The binder covers a patch of helix, strand and loop on an Fe2+ transport system protein from Thermotogae, possibly a single domain of the full protein. On this surface, exposed tryptophan, methionine, leucine and proline side chains lie among acidic residues and arginines.

The target sequence is: MVVPLSRMCEGEKGKISRLELPVEVRERLCGLGFVSGEEVELVKIAPFGDPKVFRIKGTNVTLRNDIAMWILVETSSIPLSSARPGEYVVSLINGGWGLRERMRQCSIQEGTTIRVLENSTRKIEVEVHGKILSLSRGQAFRVIIRER

The starting design, a helical minibinder of 75 residues, is: GVEEAKRIIDRMSDSEAKRLLRKLQPRLAEILPTMPLEEVRRMLKSFLKNHVLISSKGPEYEEEVSRSIEEVLSQ

Here is the predicted structure of the unmutated complex.
């Protein structure tokens, strides 16, 4: 799946697909290693969610979201908040003890199969073990999934 | 201008903002339905900054933005 680089999760890796930026900015980023086919990893997110530190060609590069959102990457893992209806497997719950406990109480943990029923403006409806649940978009953002 | 476009974007509904972003960046079409409105607005404003204000092709991008806004609002 191709997504903006700014939507990657910490520790997630992806492959640069293309840069949808003006030539002036694109040339600078290419000089730093952001070229099609190159692997990129999200290393760290600053406390306020911006900027983010990426590893590319063995070097750490700090990018703000207003640039990273235009760098398209191919990745197999996505947040549940980005999922269209379908079946997925939970790869990671990227949150603290409280979030992990709330998800466990809903029978959601790493390895759980989730069927996404609807994904709209504020909430994501999912089915887990035959039970229908609603998650906030904030909760769904921290539940990392992969297809099947 | 850019400032007027920003004000218009801030008043757009979820569907209007998503149609606008789809016109400007078609490769995001599959994930747009799941994006929060605030994220879509940030992307639109970033487009104005990076493509209209900074790029040497800014006037061309500004025309595309203006035309796309008119199309979205006329629907």
């Amino acid at each position: 799946m191709v997504v903006p680089l700014s939507r990657m999760c910490e520790g997630e890796k992806g492959k640069i697909s293309r840069l949808e930026l003006p030539v002036e900015v694109r040339e600078r980023l290419c000089g730093l290693g952001f070229v099609s086919g190159e692997e990129v990893e999200l290393v760290k997110i600053a406390p306020f969610g911006d900027p983010k530190v990426f590893r590319i060609k063995g070097t750490n590069v700090t990018l703000r979201n207003d640039i990273a959102m235009w760098i398209l990457v191919e990745t197999s893992s996505i947040p549940l908040s980005s999922a269209r209806p379908g079946e997925y497997v939970v790869s990671l719950i990227n949150g603290g003890w409280g979030l992990r406990e709330r998800m466990r109480q809903c029978s959601i943990q790493e390895g759980t199969t989730i069927r996404v029923l609807e994904n709209s403006t504020r909430k994501i409806e999912v089915e887990v073990h035959g039970k229908i649940l609603s998650l906030s978009r904030g909760q769904a953002f921290r539940v990392i999934i992969r297809e099947r | 201008g850019v400032e007027e476009a920003k004000r218009i974007i801030d008043r757009m509904s979820d569907s209007e903002a998503k149609r606008l972003l789809r016109k400007l960046q078609p490769r995001l079409a599959e994930i747009l339905p799941t994006m929060p409105l605030e994220e879509v607005r940030r992307m639109l404003k970033s487009f104005l900054k990076n493509h209209v204000l900074i790029s040497s092709k800014g006037p061309e991008y500004e025309e595309e933005v203006s035309r796309s806004i008119e199309e979205v609002l006329s629907q």

All structures and binding outcomes here come from computed models of the complex, and none is measured. Each design makes one substitution in the binder and is compared with the parent, the best design up to that point.

What does Arg42→Met do in the binder's fourth helix, where the arginine only grazes target Met69? Predicted affinity rises, and this design becomes the parent. Met42 settles against Met69, probably because a flexible, nonpolar side chain suits that neighbour better than a charged one.

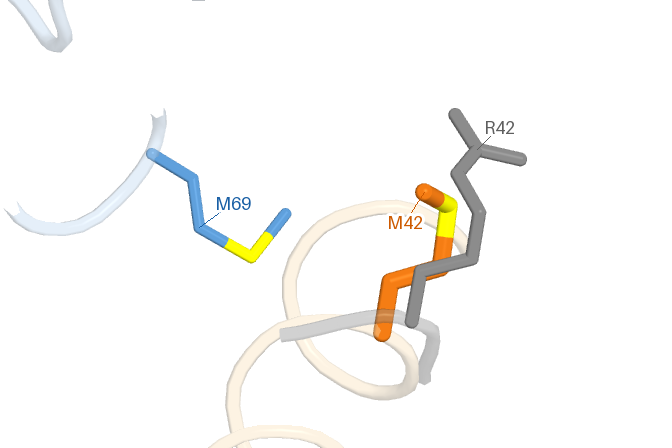
Arg42→Met beside target Met69, with the old side chain in gray, the new one in orange and the target's residues in blue. The close-ups each come from a single predicted structure, whose polar contacts are dashed; the discussion ignores those that don't recur across predictions.

Binder Asn50 hydrogen-bonds to the backbone of target Asp66, so what follows from Asn50→Met? Predicted affinity holds about level, and the parent stays. Methionine loses the hydrogen bond but rests on target Pro22 and Ile67, which may be an even exchange.

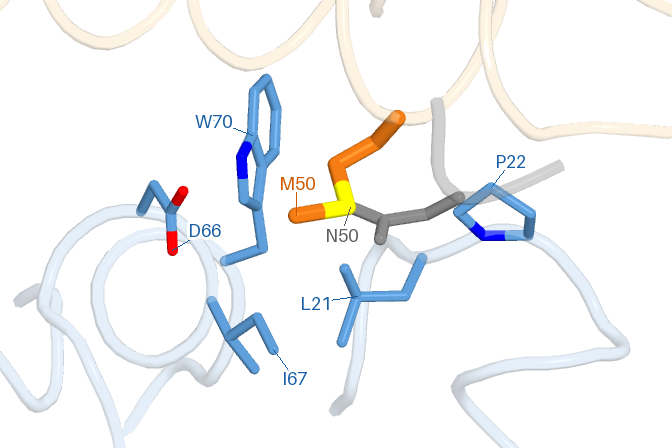
Asn50→Met among target Leu21, Pro22, Asp66, Ile67 and Trp70.

How does Leu28→Arg fare in the third helix, where the leucine lies against target Glu20, Trp70 and Leu72? Predicted affinity falls sharply, and leucine is kept. The new complex cannot be modelled reliably, so its contacts are unknown. A likely cause is the cost of burying a charge against tryptophan and leucine, even with a glutamate nearby.

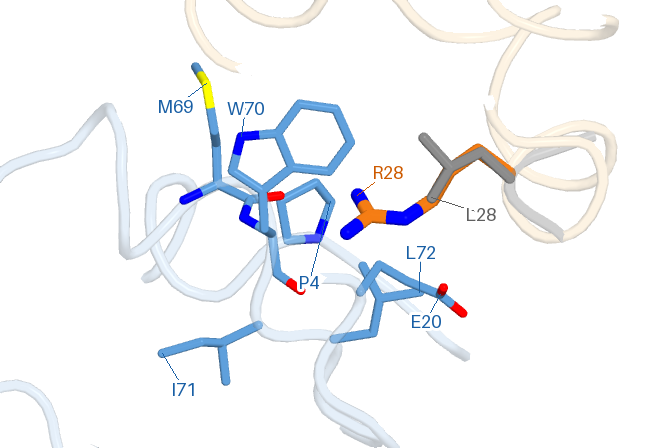
Leu28→Arg laid onto the parent's pose, near target Glu20, Trp70 and Leu72.

Binder Arg27 forms a salt bridge with target Glu20 and a backbone hydrogen bond to target Arg18, whose like charge is close by. What happens with Arg27→Pro? Predicted affinity falls, so arginine stays. Proline still touches Glu20, but both polar links disappear, as does the contact between binder Met42 and target Met69. These losses, perhaps with strain from proline in a helix, seem to outweigh any relief from charge repulsion.

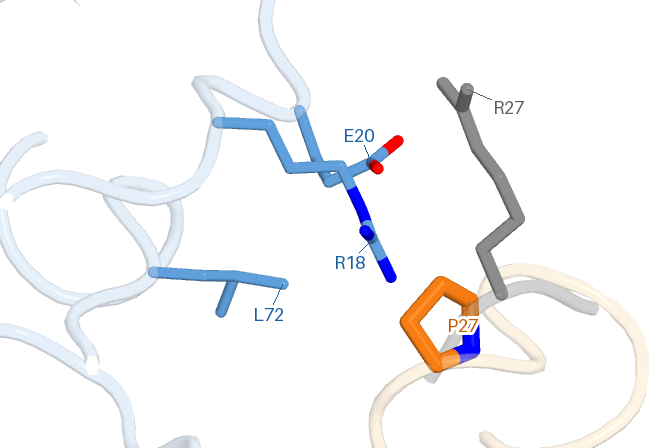
Arg27→Pro with target Arg18, Glu20 and Leu72.

What comes of Met42→Phe, which puts a ring where methionine meets target Met69? The design falls in predicted affinity and is set aside. Phenylalanine reaches target Asn65 and Asp66 as well as Met69, so touching more residues is no guarantee of improvement. A rigid ring may fit this partly polar spot less comfortably than a chain that bends.

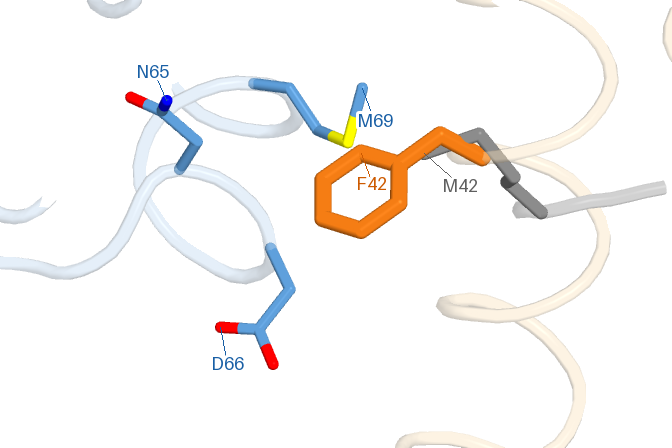
Met42→Phe with target Asn65, Asp66 and Met69.

Does Pro33→Ser matter, at a third-helix position with no consistent target contact? Predicted affinity hardly moves, and proline remains. Serine finds no regular partner either, which probably explains the indifference.

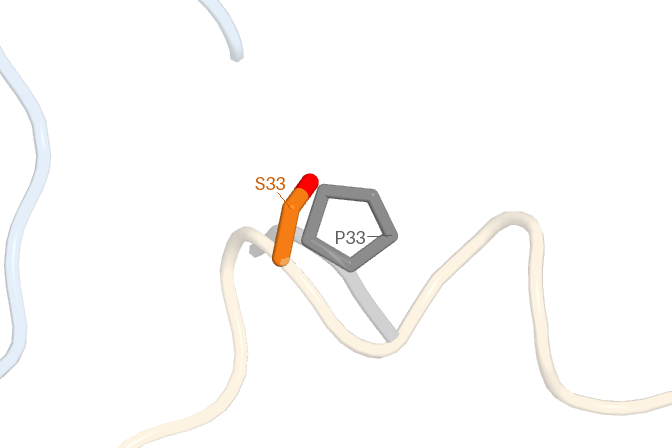
Pro33→Ser, with no target residue near enough to draw.

Binder His51 leans on target Pro22; how does His51→Tyr compare? The two designs are about equal in predicted affinity, so the parent stands. Tyrosine touches target Leu21 and Pro22 and hydrogen-bonds to the backbone of target Glu20. Meanwhile binder Asn50 gains contact with Pro22 and binder Ser55 loses it, suggesting a rearrangement with little net benefit.

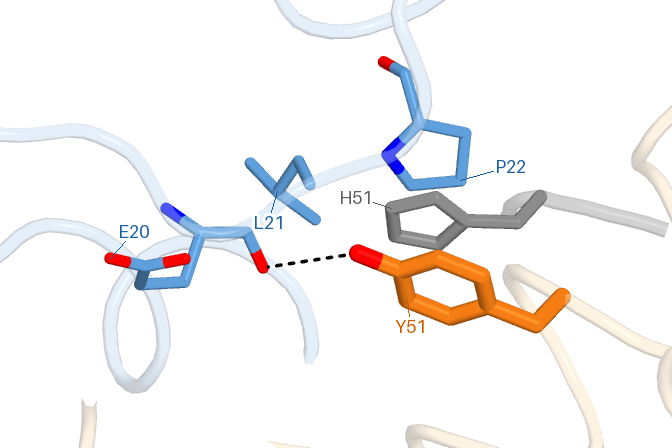
His51→Tyr beside target Glu20, Leu21 and Pro22.

And what of His51→Met, which removes the ring facing target Pro22? Again predicted affinity is essentially unchanged, and histidine stays. Methionine lies along target Leu21 and Pro22, so this loop appears to accept several kinds of sizeable side chain.

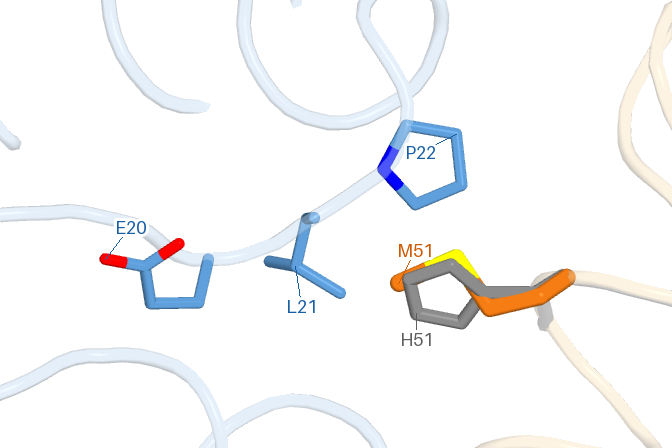
His51→Met near target Glu20, Leu21 and Pro22, with the parent laid onto the new pose.

Binder Lys49 makes a salt bridge with target Asp66. What is the effect of Lys49→Arg? It leaves predicted affinity much as it was and is not carried forward. Arginine makes the same bridge, so either positive group seems to serve.

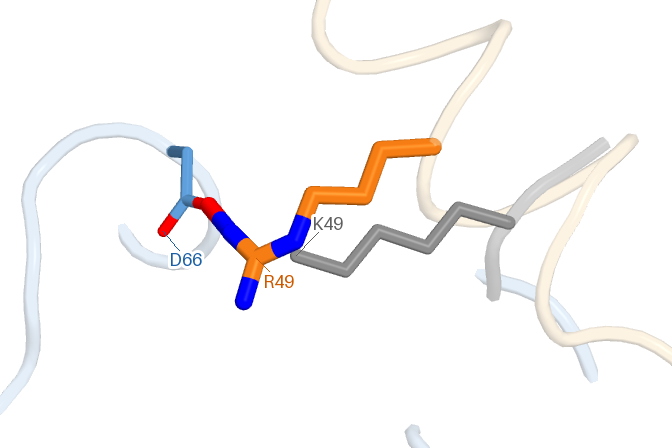
Lys49→Arg opposite target Asp66.

What does Ser55→Asn change in the binder loop, where serine touches target Pro22? Predicted affinity stays roughly steady, and serine is retained. Asparagine has no lasting target contact, and binder Ser56 loses a hydrogen bond to target Glu24. Binder Ile54 now meets Pro22, however, and may compensate.

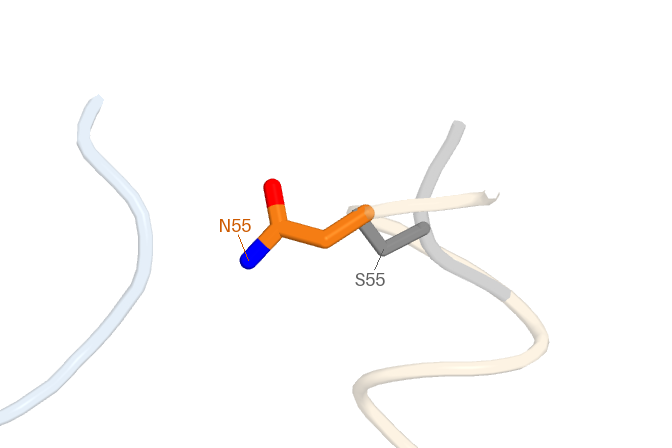
Ser55→Asn, with the parent laid onto the new pose and no target residue close enough to show.

Binder Glu30 only brushes target Val2 and Arg18. Does Glu30→Gln make a difference? Predicted affinity falls, and the parent keeps glutamate. Glutamine skims target Val2 and Arg84, while binder Arg27 gains contact with target Arg18 and binder Thr34 with target Asn119. These contacts do not explain the fall, though losing a negative charge near target arginines might.

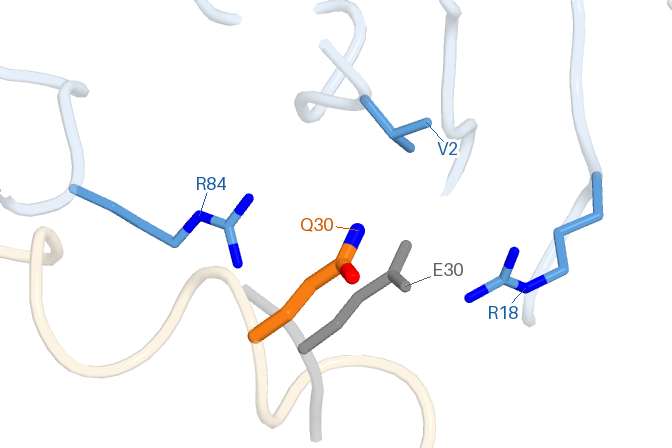
Glu30→Gln with target Val2, Arg18 and Arg84.

How about Glu30→Val, a nonpolar replacement for the same glutamate at the fringe of target Val2 and Arg18? Here too predicted affinity falls, and the substitution is dropped. Valine makes only glancing contact with Arg18. Since glutamine and valine both remove the charge, lost electrostatic attraction is a plausible shared cause.

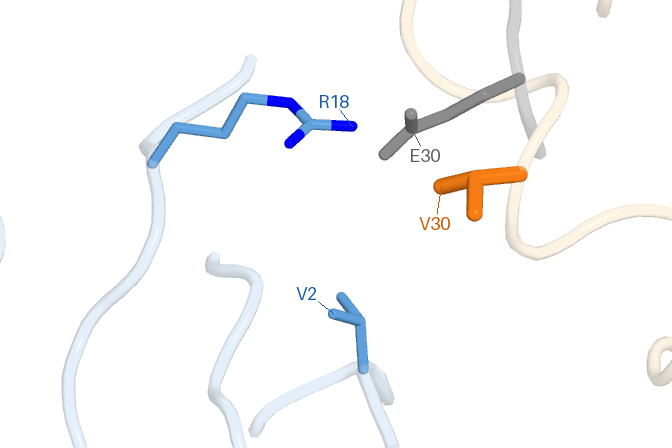
Glu30→Val with target Val2 and Arg18.

Back where binder Met42 rests on target Met69, what does Met42→Tyr bring? A fall in predicted affinity leaves methionine in place. Tyrosine keeps the Met69 contact, but taken with phenylalanine it suggests that a bulky aromatic group fits here less well than a slender nonpolar chain.

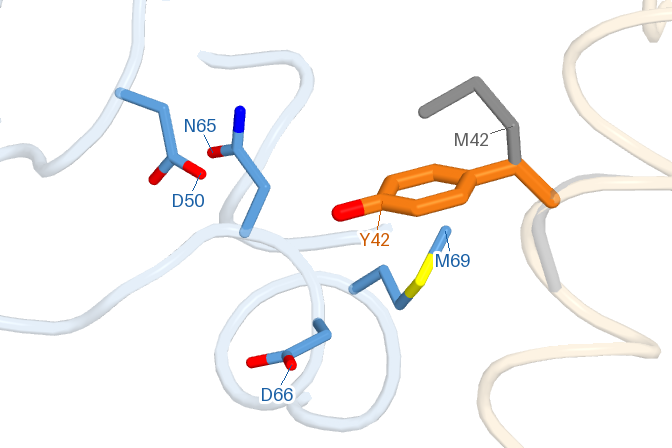
Met42→Tyr near target Asn65, Asp66 and Met69, with the parent laid onto the new pose.

Binder Leu28 sits against target Glu20, Trp70 and Leu72, so how does Leu28→Met turn out? Predicted affinity rises, and Met28 joins Met42 in the new parent. Methionine keeps the same partners, and the binder's own Leu21 now reaches target Trp70. Unlike arginine, methionine keeps the site nonpolar, and its unbranched chain may adapt to the surface better than leucine does.

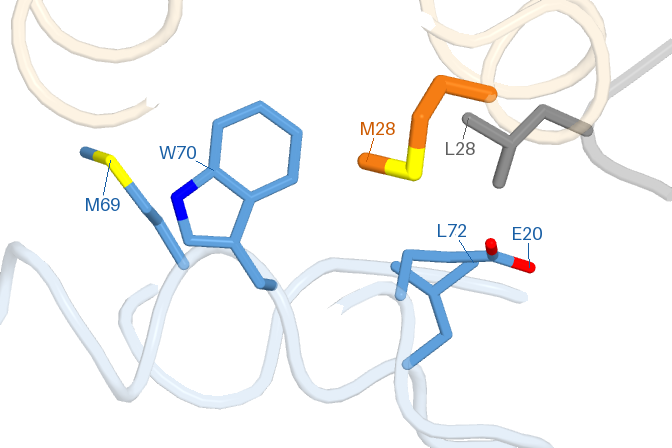
Leu28→Met among target Glu20, Met69, Trp70 and Leu72.

A helical turn along, binder Ile31 touches target Pro4. What results from Ile31→Phe? This design rises in predicted affinity and takes over as parent. The ring spans target Val2, Val3, Pro4 and Leu72, and fuller coverage of these nonpolar strand residues is the likely benefit.

Shifts elsewhere may also contribute. Binder Glu30 trades a salt bridge with target Arg18 for one with target Arg84, binder Thr34 meets target Ser82, and binder Met42 reaches target Asn65. Binder Leu21 leaves target Trp70, and binder Arg27 loses its backbone hydrogen bond to target Arg18.

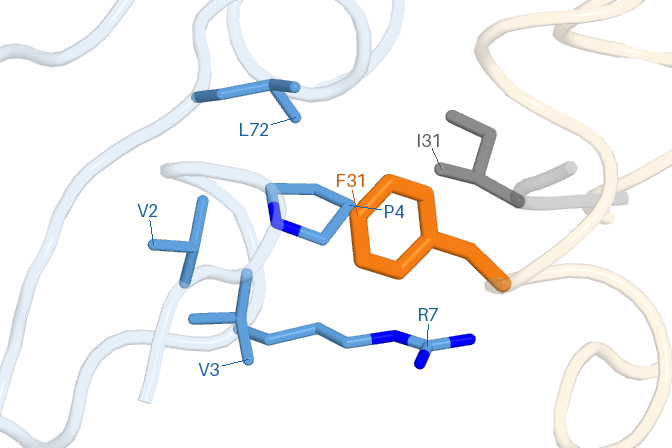
Ile31→Phe with target Val2, Val3, Pro4, Arg7 and Leu72.

Binder Ser46 nestles against target Asp66 and Trp70, hydrogen-bonding to the tryptophan and to the aspartate's backbone. Where does Ser46→Lys lead? Predicted affinity falls steeply, and serine stays. Lysine forms a salt bridge with Asp66 and touches target Ile67, but both hydrogen bonds are gone. Binder Met42 also parts from target Asn65, and binder Asn50 from target Leu21. The long side chain probably disrupts a close fit that a new charge pair cannot make up for.

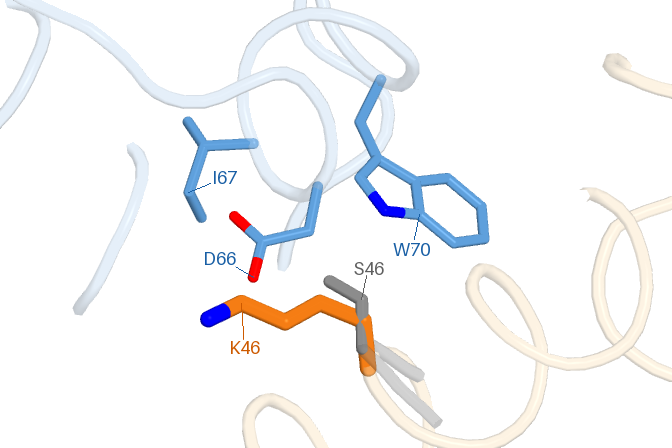
Ser46→Lys among target Asp66, Ile67 and Trp70.

Does the charge reversal Glu64→Lys register, in the fifth helix where glutamate has no regular target partner? There is no real shift in predicted affinity, and the parent is retained. Lysine also makes no sustained contact, so the charge is presumably too remote to matter.

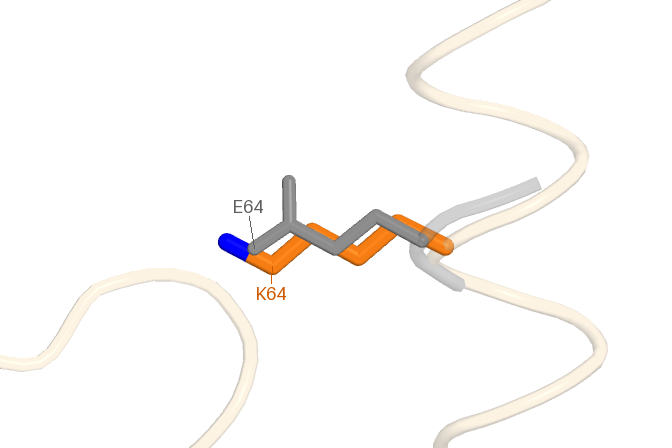
Glu64→Lys, with no target residue within drawing distance.

Binder Asp14 just reaches target Thr121; what does Asp14→His do? Predicted affinity comes out about even, so aspartate remains. Histidine sits more fully against Thr121 while binder Phe31 loses touch with target Val2, and the two effects may cancel.

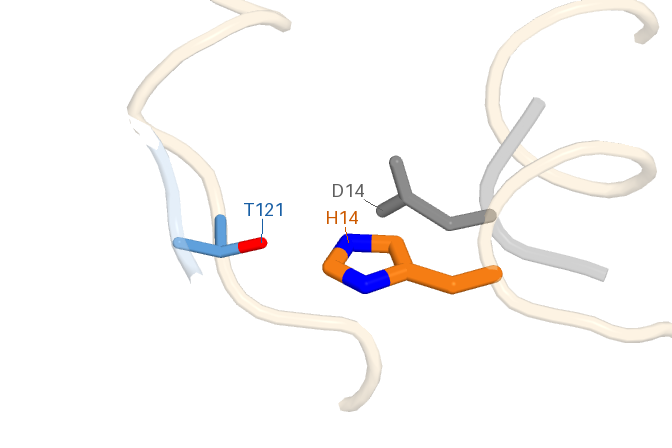
Asp14→His beside target Thr121.

What happens with Gln25→Met, in a binder loop where glutamine lies on target Trp70? Predicted affinity is little altered, and glutamine is kept. Methionine retains Trp70 and adds target Glu20, but a nonpolar contact with a charged residue may be worth little.

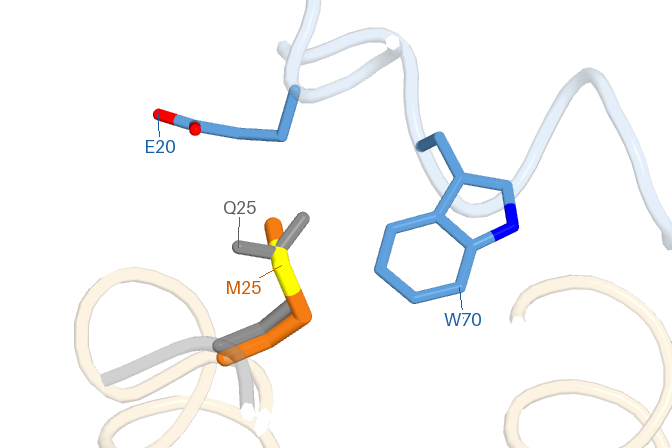
Gln25→Met with target Glu20 and Trp70.

The best design of the series carries Arg42→Met + Leu28→Met + Ile31→Phe. Its interface is modelled with confidence, and its predicted affinity is far above that of the starting design.

Its sequence is: GVEEAKRIIDRMSDSEAKRLLRKLQPRMAEFLPTMPLEEVRMMLKSFLKNHVLISSKGPEYEEEVSRSIEEVLSQ

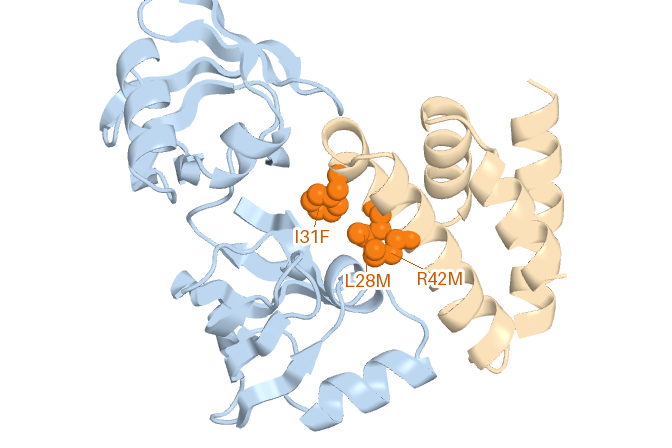
The whole final complex, with the target in pale blue, the binder in pale orange and the side chains that differ from the start as orange spheres.

Against this target, the predictions favor a binder whose third and fourth helices supply nonpolar side chains shaped to each site. That means methionine at binder position 28 against target Trp70 and Leu72, phenylalanine at 31 across the target strand from Val2 to Pro4, and methionine at 42 on target Met69. Binder Met43 and Phe47 also cover Trp70 in the model, though neither is varied here.

Among the binder's polar residues, the predictions favor a small hydrogen-bonding serine at 46, an arginine at 27 paired with target Glu20, and a negative charge at 30 near the target's arginines. They weigh most heavily against arginine at 28 and lysine at 46, and also against aromatic rings at 42, proline at 27, and glutamine or valine at 30. Binder positions 14, 25, 33, 49, 50, 51, 55 and 64 tolerate the substitutions tried, with no clear gain in predicted affinity.